The nanobody covers a patch with a greasy centre and a polar rim, formed where a strand, the loop leading into it and the C-terminal tail of the target come together. The target is a LytTR-type domain-containing protein from the marine bacterium Allomuricauda, and the stretch modelled here may be only one domain of it. LytTR domains are best known as DNA-binding modules in bacterial regulators.

Target: MTANNNIIVIPEGNRRHFFKSNEIDWIQADKYYVNVYSKKGRTLLRITLKKLMEILPSNFIRTNRSTLVNVNSIRMITKNKVNSTITLNNDMEISISNNYCKDLEELLFV

Starting nanobody: EVQLVESGGGLVQAGGSLRLSCVASGIDVRLRFTAWYRQPPGNERDWVATILGKGALYADSVKGRFTVSRDNAKNTLYLQMNSLEPEDTATYYCWDVRTQIWGQGTLVTVSS

The two are predicted to dock like this:
């Protein structure tokens, strides 16, 4: 049976966490953990962003060293002379760091 | 008022191709992130692709086979579907990321 890209399975020790692909809005790393922000709320997992990027479908983009964003949850992007900001559908604001701005420009901006 | 209207669905043999259209009104497709989703019979809607500023993102299951594009003059988004398989059978919807408005859907049936 062909793998369904609608379901994301995130391993954590002997646990497996199941998410629908677009249920997750954004992810924030904090030291040894990541916070997965979804329609279910916040889920704290012991996994690295690097490992998550190997698992997550391509609609998740890295906006800085510690943050992944689901492009399908972006309501607005504000490009300023100093920095750029992503606003999500839940009004959360996320900065785009300079290190990632160049890669994102070809993808996100006109 | 924002409206999205899909068309171009139909019956096609496995290995064939179709191009779906999403005509937008009330928004400028140049300024919007728009996604294609599909709902297989008896299943939930699955993400297919999102067209962004200069680029696009695709689900792994369609990467290399499906292509999204814009026609700015017609305010229309396209989903070019090649190498179709029976598992691609679904109602296809376009969706405006900002307003979260759905189109009505267009049915694609791929026979083996």
């Amino acid at each position: 049976m062909t793998a369904n890209n609608n379901i994301i399975v995130i391993p954590e020790g002997n646990r497996r966490h199941f998410f629908k692909s677009n249920e997750i809005d954004w992810i924030q790393a904090d030291k040894y953990y990541v916070n997965v922000y979804s329609k279910k709320g916040r889920t704290l997992l012991r996994i690295t962003l690097k490992k998550l990027m190997e698992i997550l479908p391509s609609n998740f983009i890295r906006t800085n060293r510690s943050t992944l964003v689901n492009v399908n949850s972006i309501r607005m992007i504000t490009k300023n002379k100093v920095n750029s900001t992503i606003t999500l559908n839940n009004d959360m604001e996320i900065s785009i760091s300079n290190n990632y701005c160049k890669d994102l420009e070809e993808l996100l901006f006109v | 008022e924002v409206q999205l209207v899909e068309s171009g669905g139909g019956l096609v043999q496995a290995g064939g191709s179709l191009r779906l259209s999403c005509v937008a009104s009330g928004i400028d497709v140049r300024l919007r992130f728009t996604a294609w989703y599909r709902q297989p019979p008896g299943n939930e809607r699955d993400w297919v692709a999102t067209i962004l500023g200069k680029g696009a993102l695709y689900a792994d299951s369609v990467k290399g086979r499906f292509t999204v594009s814009r026609d700015n003059a017609k305010n229309t988004l396209y989903l070019q579907m090649n190498s179709l398989e029976p598992e691609d059978t679904a109602t296809y919807y376009c969706w405006d990321v900002r307003t979260q408005i759905w189109g009505q859907g267009t049915l694609v049936t791929v026979s083996s």

Residues are numbered sequentially along each chain, so the nanobody positions do not follow an antibody numbering scheme. Structures and binding changes alike are computed, not measured, and any of them could be wrong.

On the target, the greasy centre consists of Val71, Ile74, Ile77, Leu107 and Leu108. Around it sit several asparagines (Asn6, Asn22, Asn59, Asn72 and Asn89), with Lys20 and Arg75 adding positive charge. In the starting model, the nanobody's CDR2 does much of the work. Its Leu52 and Leu57 lie on the greasy centre, Thr50 reaches Val71 and Asn72, and the backbone from Gly53 to Gly55 hydrogen-bonds with the target's tail. Phe33 in CDR1 covers Ile74, Ile77 and Leu108, while CDR3 runs along Asn72, Arg75 and Asn89. Framework residues grip the edge: Tyr37 at Asn22, Glu44 in a salt bridge with Lys20, Asp46 at Asn6 and Trp47 at Asn59.

The first round tries L57N, in CDR2. The substitution is predicted to impair binding, and the parent stays as it is. Leu57 rests against the target's Asn59 and Val71. With asparagine there, the model no longer places the residue with confidence, so its new contacts cannot be read. A likely reason is that a polar amide is a poor replacement for a greasy side chain beside Val71.

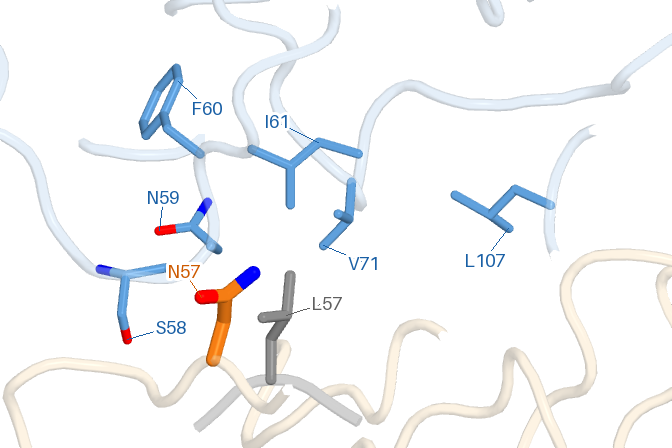
Close-up of L57N, with the old side chain in gray, the new one in orange and target residues, including Ser58, Asn59, Val71 and Leu107, in blue. Only one of the repeated predictions is pictured each time, with dashes for its possible hydrogen bonds; some don't hold up in repeat predictions, and the text doesn't count them.

Next comes G55E, also in CDR2 and made on the same parent. Computed binding goes down, so Gly55 is kept. This glycine meets the target through its backbone, which hydrogen-bonds with the backbone of Leu107. The glutamate variant has no reliable placement. Probably a side chain of any size is hard to fit where the two backbones run so close.

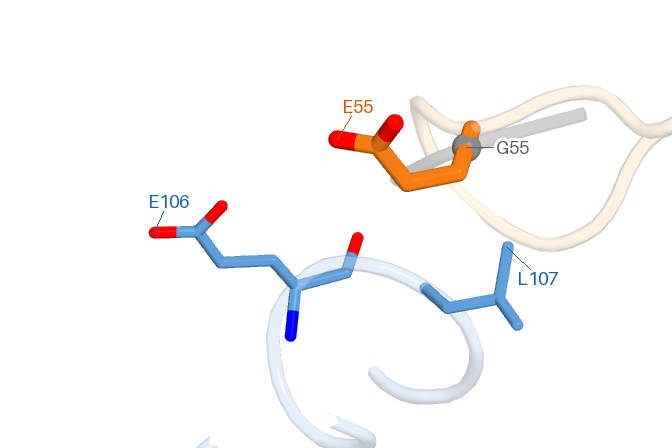
Close-up of G55E, the variant laid onto the earlier design's pose, with target residues Glu106 and Leu107.

The third round returns to position 57 with L57S. The complex is predicted to be destabilized, and the substitution is dropped. Serine is small and polar, so it presumably cannot replace the greasy surface that Leu57 offers to Val71 and Asn59. The variant's own contacts are too uncertain to describe.

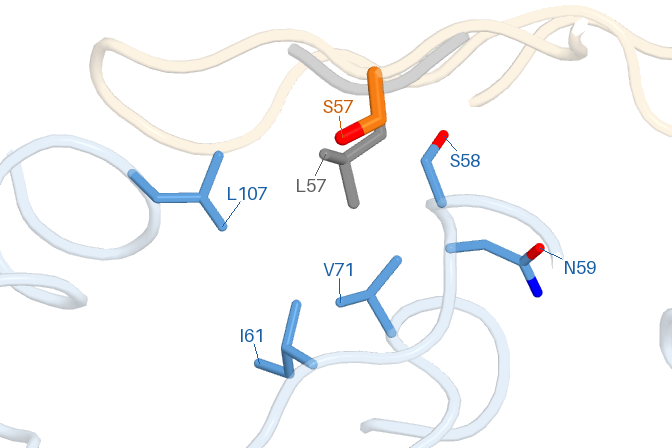
Close-up of L57S, the variant laid onto the earlier design's pose, with target residues including Ser58, Asn59, Val71 and Leu107.

L57I keeps the position greasy and changes only the shape of the side chain. It too is predicted to impair binding, and the parent is unchanged. Isoleucine has the same number of carbons as leucine but branches closer to the backbone. Since greasiness is preserved, the shape of the side chain probably matters as well, although the model gives no trustworthy pose that would show how.

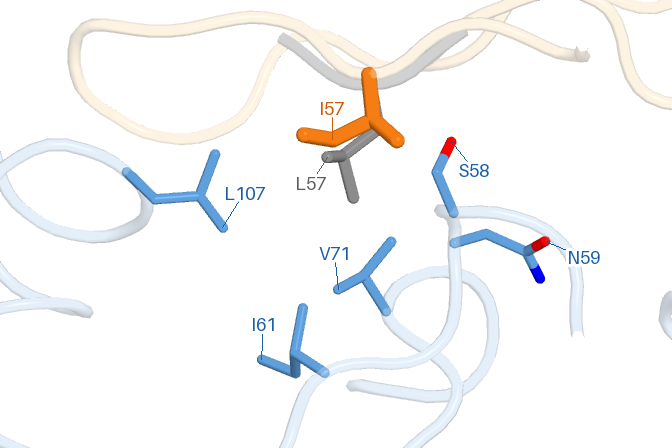
Close-up of L57I, the variant laid onto the earlier design's pose, with target residues including Ser58, Asn59, Val71 and Leu107.

G55A puts the smallest possible side chain on the glycine that pairs with Leu107. Computed binding goes down again, and glycine remains. Alanine adds just one methyl group and no charge, so the charge of glutamate cannot be the whole explanation for this position. The inference is that even slight bulk, or the loss of glycine's flexibility, is unwelcome here. The contacts themselves are not resolved.

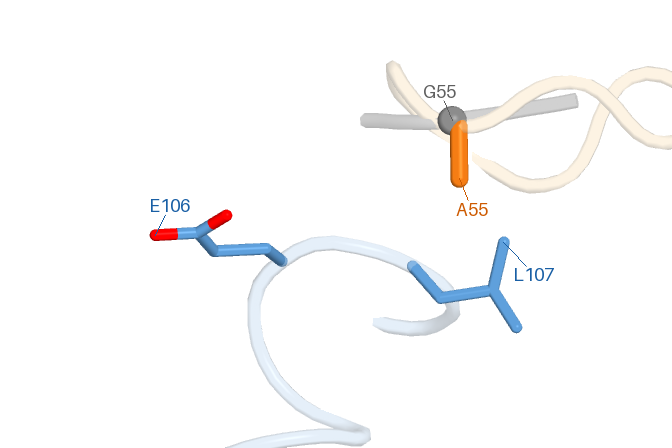
Close-up of G55A, the variant laid onto the earlier design's pose, with target residues Glu106 and Leu107.

L52F swaps one greasy residue for a larger, aromatic one. The substitution is predicted to destabilize the complex, and Leu52 stays. In the parent, Leu52 lies against Val71, Leu107 and Leu108, in the middle of the greasy patch. Phenylalanine suits such a surface chemically, so its extra size is the likelier problem. The model cannot settle on a position for the ring, which leaves this as a guess.

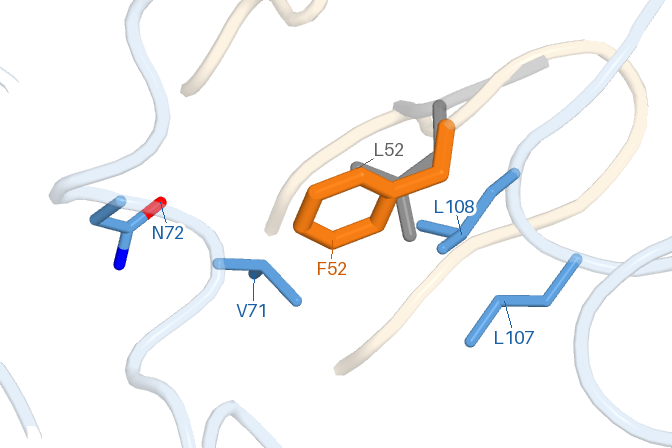
Close-up of L52F, the variant laid onto the earlier design's pose, with target residues Val71, Asn72, Leu107 and Leu108.

The next round turns to CDR1 with F33I. It is predicted to improve binding, and the design carrying Ile33 becomes the new parent. Phe33 touches Ile74, Ile77 and Leu108, whereas Ile33 holds on to Ile74 alone. Elsewhere, Asp46 gains a hydrogen bond to the backbone of Asn5, Asp60 gains one to Ser58, and Trp47 now also rests on Ser58. Against that, Gly53, Lys54 and Tyr58 each lose a backbone hydrogen bond. Perhaps the smaller, non-aromatic side chain lets the nanobody settle differently, but the mixed contacts do not prove it.

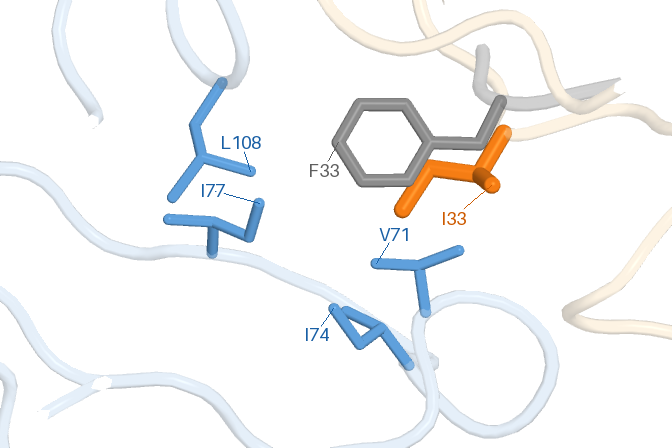
Close-up of F33I, with target residues Val71, Ile74, Ile77 and Leu108.

On this parent, K54G strips the side chain from Lys54 in CDR2. Computed binding falls by a large margin, and lysine is retained. Lys54 contributes in two ways: its backbone hydrogen-bonds with that of Phe109, and its side chain lies along Val110. Glycine has nothing to lay against Val110, and its looser backbone may also hold the loop less well. No dependable pose exists to check this.

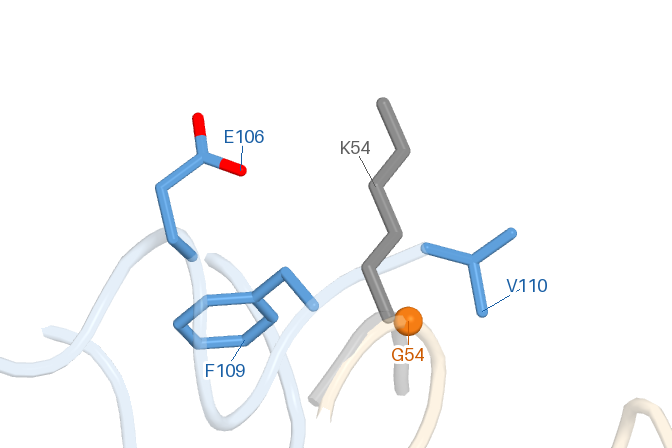
Close-up of K54G, the variant laid onto the earlier design's pose, with target residues Glu106, Phe109 and Val110.

G55H brings a third replacement to Gly55, this time a ring. It is predicted to impair binding severely, and the parent is kept. As before, what is at stake is the backbone hydrogen bond with Leu107, and as before the variant's contacts cannot be read. Histidine is much bulkier than alanine, and the larger predicted loss fits the idea that there is little room beside the target's tail.

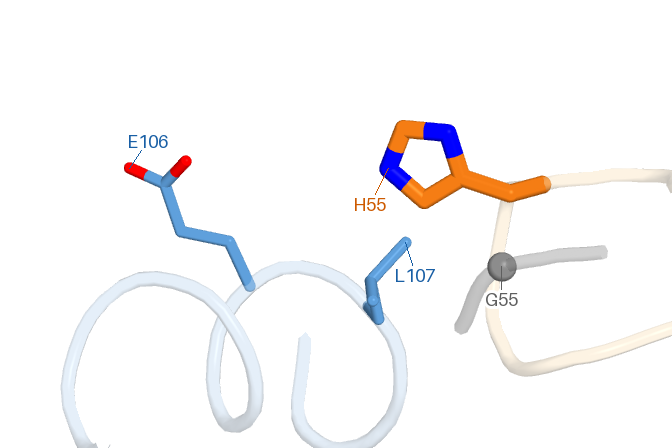
Close-up of G55H, with target residues Glu106 and Leu107.

V97T moves to CDR3, exchanging a greasy residue for one of similar size that carries a hydroxyl. The substitution is predicted to stabilize the complex by a large margin, and Thr97 enters the parent. Val97 lies against Asn72, Ser73 and Ile74, and its backbone hydrogen-bonds with Asn89. Thr97 keeps that backbone bond and the contact with Asn72, and its side chain adds a hydrogen bond to the backbone of Ile74. The contacts with Ser73 and Ile74 through packing fade, and Asp46 loses its bond to the backbone of Asn5. The new side-chain hydrogen bond is the most likely source of the gain.

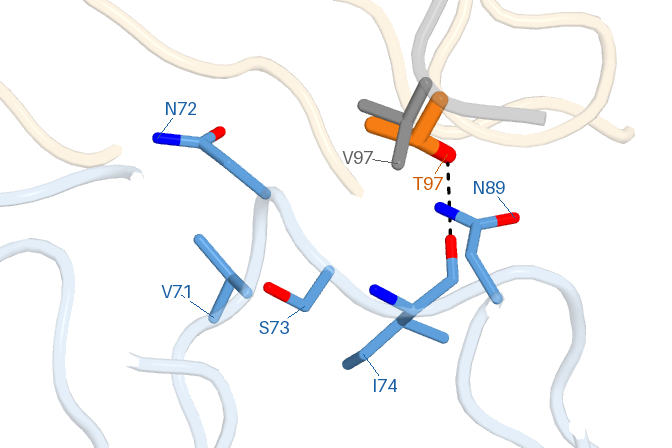
Close-up of V97T, with target residues Val71, Asn72, Ser73, Ile74 and Asn89.

Q100L changes a residue near the end of CDR3. Predicted binding hardly moves, and the parent is left as it was. Gln100 makes only glancing contact with Asn89, and so does Leu100. Ile33 picks up a contact with Ile77, without visible benefit in the prediction. A side chain that touches so little of the target probably has little influence, whether polar or greasy.

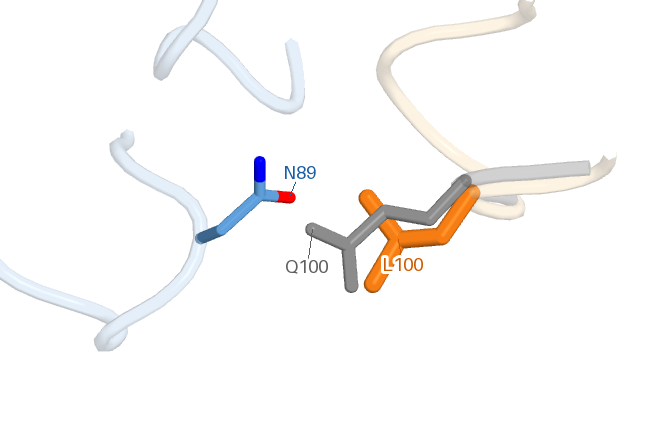
Close-up of Q100L, with target residue Asn89.

L57R tests a long, positively charged side chain at position 57. It is predicted to impair binding, and leucine remains. This time the new contacts are visible: Arg57 hydrogen-bonds to the backbone of Ser58, rests on Ser58 and forms a salt bridge with Asp103. In exchange, the contacts of Leu57 with Val71 and Leu107 disappear. Leu52 also lets go of Leu107, Lys54 of Val110, and the backbone of Thr97 loses its bond to Asn89. The new polar contacts apparently do not repay the lost greasy ones.

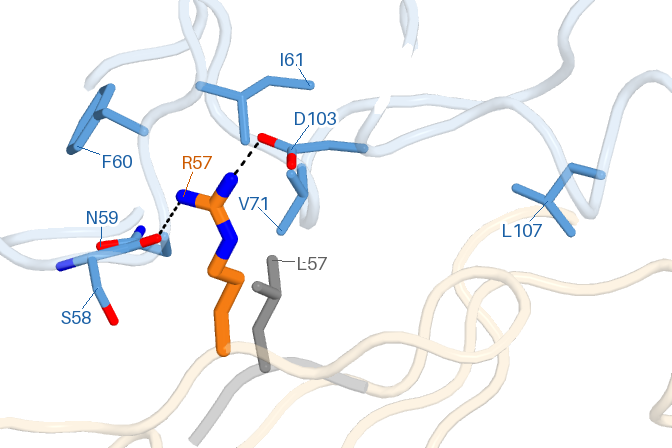
Close-up of L57R, with target residues including Ser58, Asn59, Val71, Asp103 and Leu107.

The following round makes two substitutions together, T34I in CDR1 and T99S in CDR3. The pair is predicted to improve binding, and both are carried forward in the new parent. Neither position makes lasting contact with the target, before or after. The one recorded change at the interface is elsewhere, where Gly55 gains a backbone hydrogen bond with Glu106. Any effect is therefore likely to be indirect, and since the two were never tried separately, neither can claim the credit.

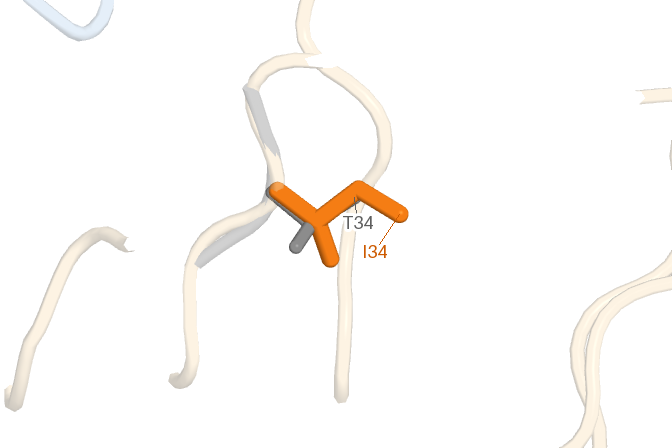
Close-up of T34I, where no target residue is close enough to be drawn.

G53I gives a branched, greasy side chain to the glycine at the tip of CDR2. Computed binding goes down, and Gly53 is kept. Glycine only brushes the target's tail from Leu107 to Val110, while Ile53 rests firmly on Leu108. That gain comes with losses next door: Lys54 shifts from Val110 to Glu106, and Gly55 gives up its backbone bond with Glu106. The added bulk probably disturbs the neighbouring backbone more than the extra greasy contact helps.

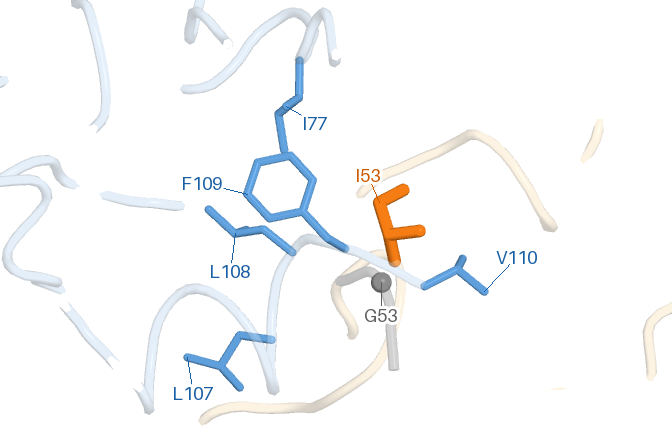
Close-up of G53I, with target residues Ile77, Leu107, Leu108, Phe109 and Val110.

G53Q+Y58R again alters Gly53, now together with Tyr58 in the same loop. The pair is predicted to destabilize the complex, and neither substitution is kept. Gln53 makes only light contact with the tail, and Arg58 preserves the backbone hydrogen bond to Ser58 that Tyr58 makes. Around them, Lys54 again leaves Val110 for Glu106, though it gains a backbone bond with Leu107, while Gly55 loses its bond with Glu106 and Lys63 its bond with Ser58. The disturbed loop may explain the result, but the blame cannot be divided between the two.

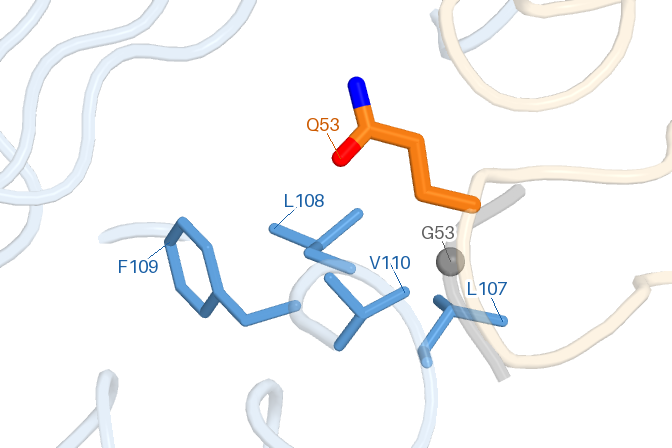
Close-up of G53Q, with target residues Leu107, Leu108, Phe109 and Val110.

T50L replaces a small polar residue at the start of CDR2 with a larger greasy one. Computed binding drops steeply, and threonine stays. Thr50 does two jobs, lying against Val71 and hydrogen-bonding with Asn72. Leucine could still offer a greasy surface to Val71 but has no group able to hydrogen-bond with Asn72, which is a plausible cause of the loss. Its actual placement is unclear.

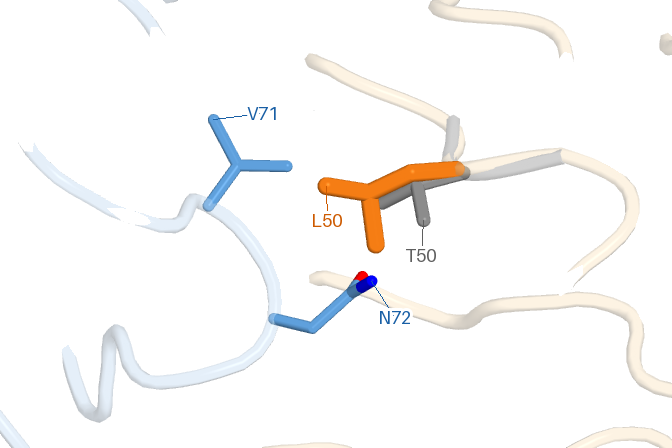
Close-up of T50L, the variant laid onto the earlier design's pose, with target residues Val71 and Asn72.

I33V trims a single carbon from the CDR1 residue. The substitution is predicted to impair binding, and Ile33 remains in the parent. Ile33 sits on Ile74 and Ile77, while Val33 only grazes them and Val71. The backbone bond between Gly55 and Glu106 also goes. Valine is just as greasy in character but slightly smaller, and it probably falls short of the surface that isoleucine covers.

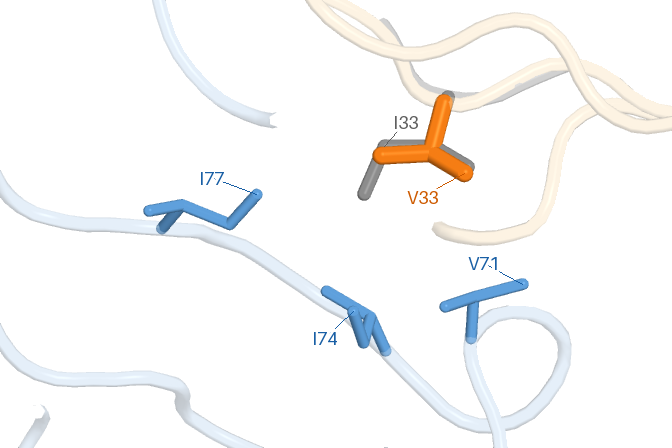
Close-up of I33V, with target residues Val71, Ile74 and Ile77.

T97V exchanges the hydroxyl of Thr97 for a methyl group. It is predicted to impair binding by a large margin, and threonine is retained. Val97 regains its contacts with Ser73 and Ile74 and keeps both Asn72 and the backbone bond to Asn89. What goes missing is the side-chain hydrogen bond to the backbone of Ile74. With the two side chains so alike in size, that bond is the natural explanation.

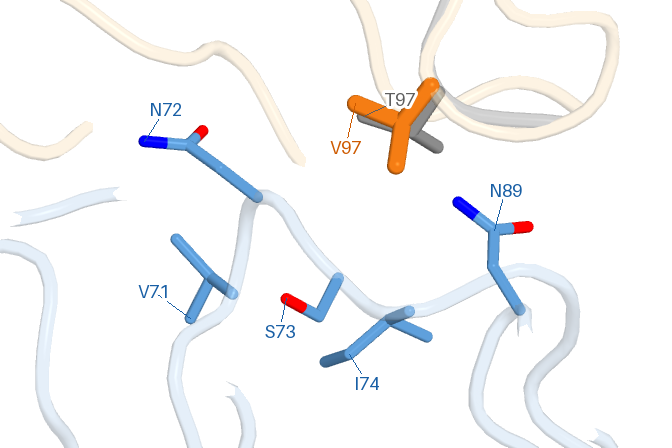
Close-up of T97V, with target residues Val71, Asn72, Ser73, Ile74 and Asn89.

T50Q keeps position 50 polar but makes the side chain longer. Computed binding again falls sharply, and the parent stands. Glutamine can form hydrogen bonds, so polarity alone evidently does not satisfy this position. Its greater length probably does not fit where the compact Thr50 meets both Val71 and Asn72, though the uncertain pose leaves that unconfirmed.

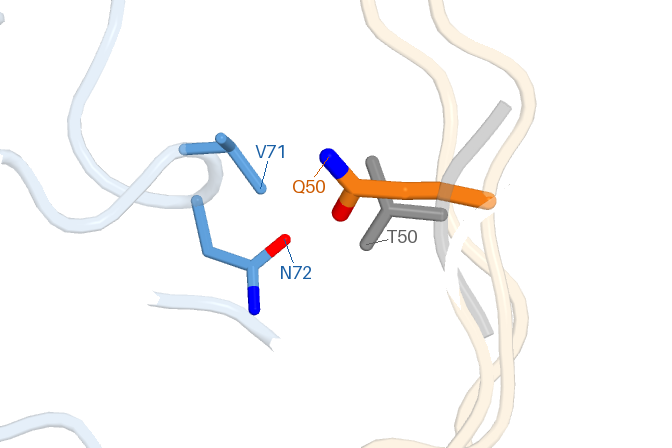
Close-up of T50Q, the variant laid onto the earlier design's pose, with target residues Val71 and Asn72.

The best design overall is the parent that emerges from these rounds, carrying F33I, V97T, T34I and T99S. Its predicted binding is far better than that of the starting nanobody, and its interface is modelled with confidence.

Final nanobody: EVQLVESGGGLVQAGGSLRLSCVASGIDVRLRIIAWYRQPPGNERDWVATILGKGALYADSVKGRFTVSRDNAKNTLYLQMNSLEPEDTATYYCWDTRSQIWGQGTLVTVSS

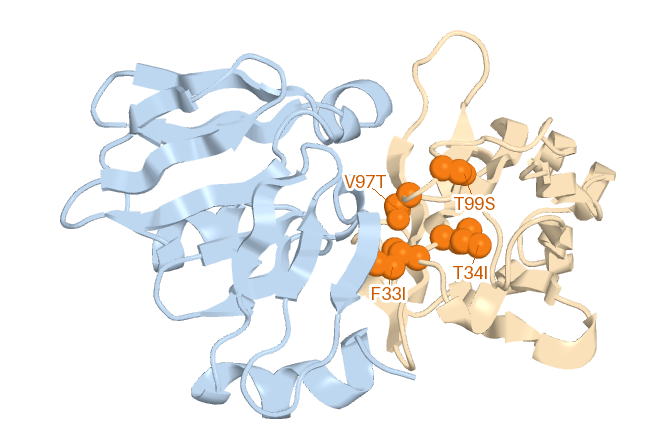
The whole final complex, with the target in pale blue, the nanobody in pale orange and the side chains that differ from the start as orange spheres.

Taken together, the predictions favor a binder that matches the target's greasy centre closely and places a few hydrogen bonds precisely at its edge. CDR2 carries much of the interface. Position 57 favors leucine against Val71 and its surroundings: asparagine, serine and arginine all do worse, and so does isoleucine, so both greasiness and shape seem to count. Position 52 also favors leucine over the larger phenylalanine. Position 50 calls for a compact side chain that can both touch Val71 and hydrogen-bond with Asn72, as threonine does and neither leucine nor glutamine manages in the predictions.

The loop facing the target's tail is best left slim. Position 55 favors glycine over alanine, glutamate and histidine alike. Position 53 favors glycine over isoleucine, and probably over glutamine, though that was tried only alongside Y58R. Lysine at 54 is worth keeping over glycine, for its reach to Val110 as well as its backbone bond.

In CDR1, position 33 favors isoleucine, with phenylalanine and valine both predicted to be weaker. In CDR3, position 97 favors threonine, whose hydrogen bond to the backbone of Ile74 is the clearest single lesson here, since exchanges with valine in both directions agree. Position 100 appears tolerant. T34I and T99S help as a pair, for reasons the contacts do not show.

Tyr37, Glu44, Asp46, Trp47, Trp95 and Arg98 also touch the target but were never varied, so keeping them is a cautious choice, not a tested one. The things to avoid are bulk at Gly55, polar or charged groups at position 57, and any swap that gains a new contact by disturbing the CDR2 backbone along the tail.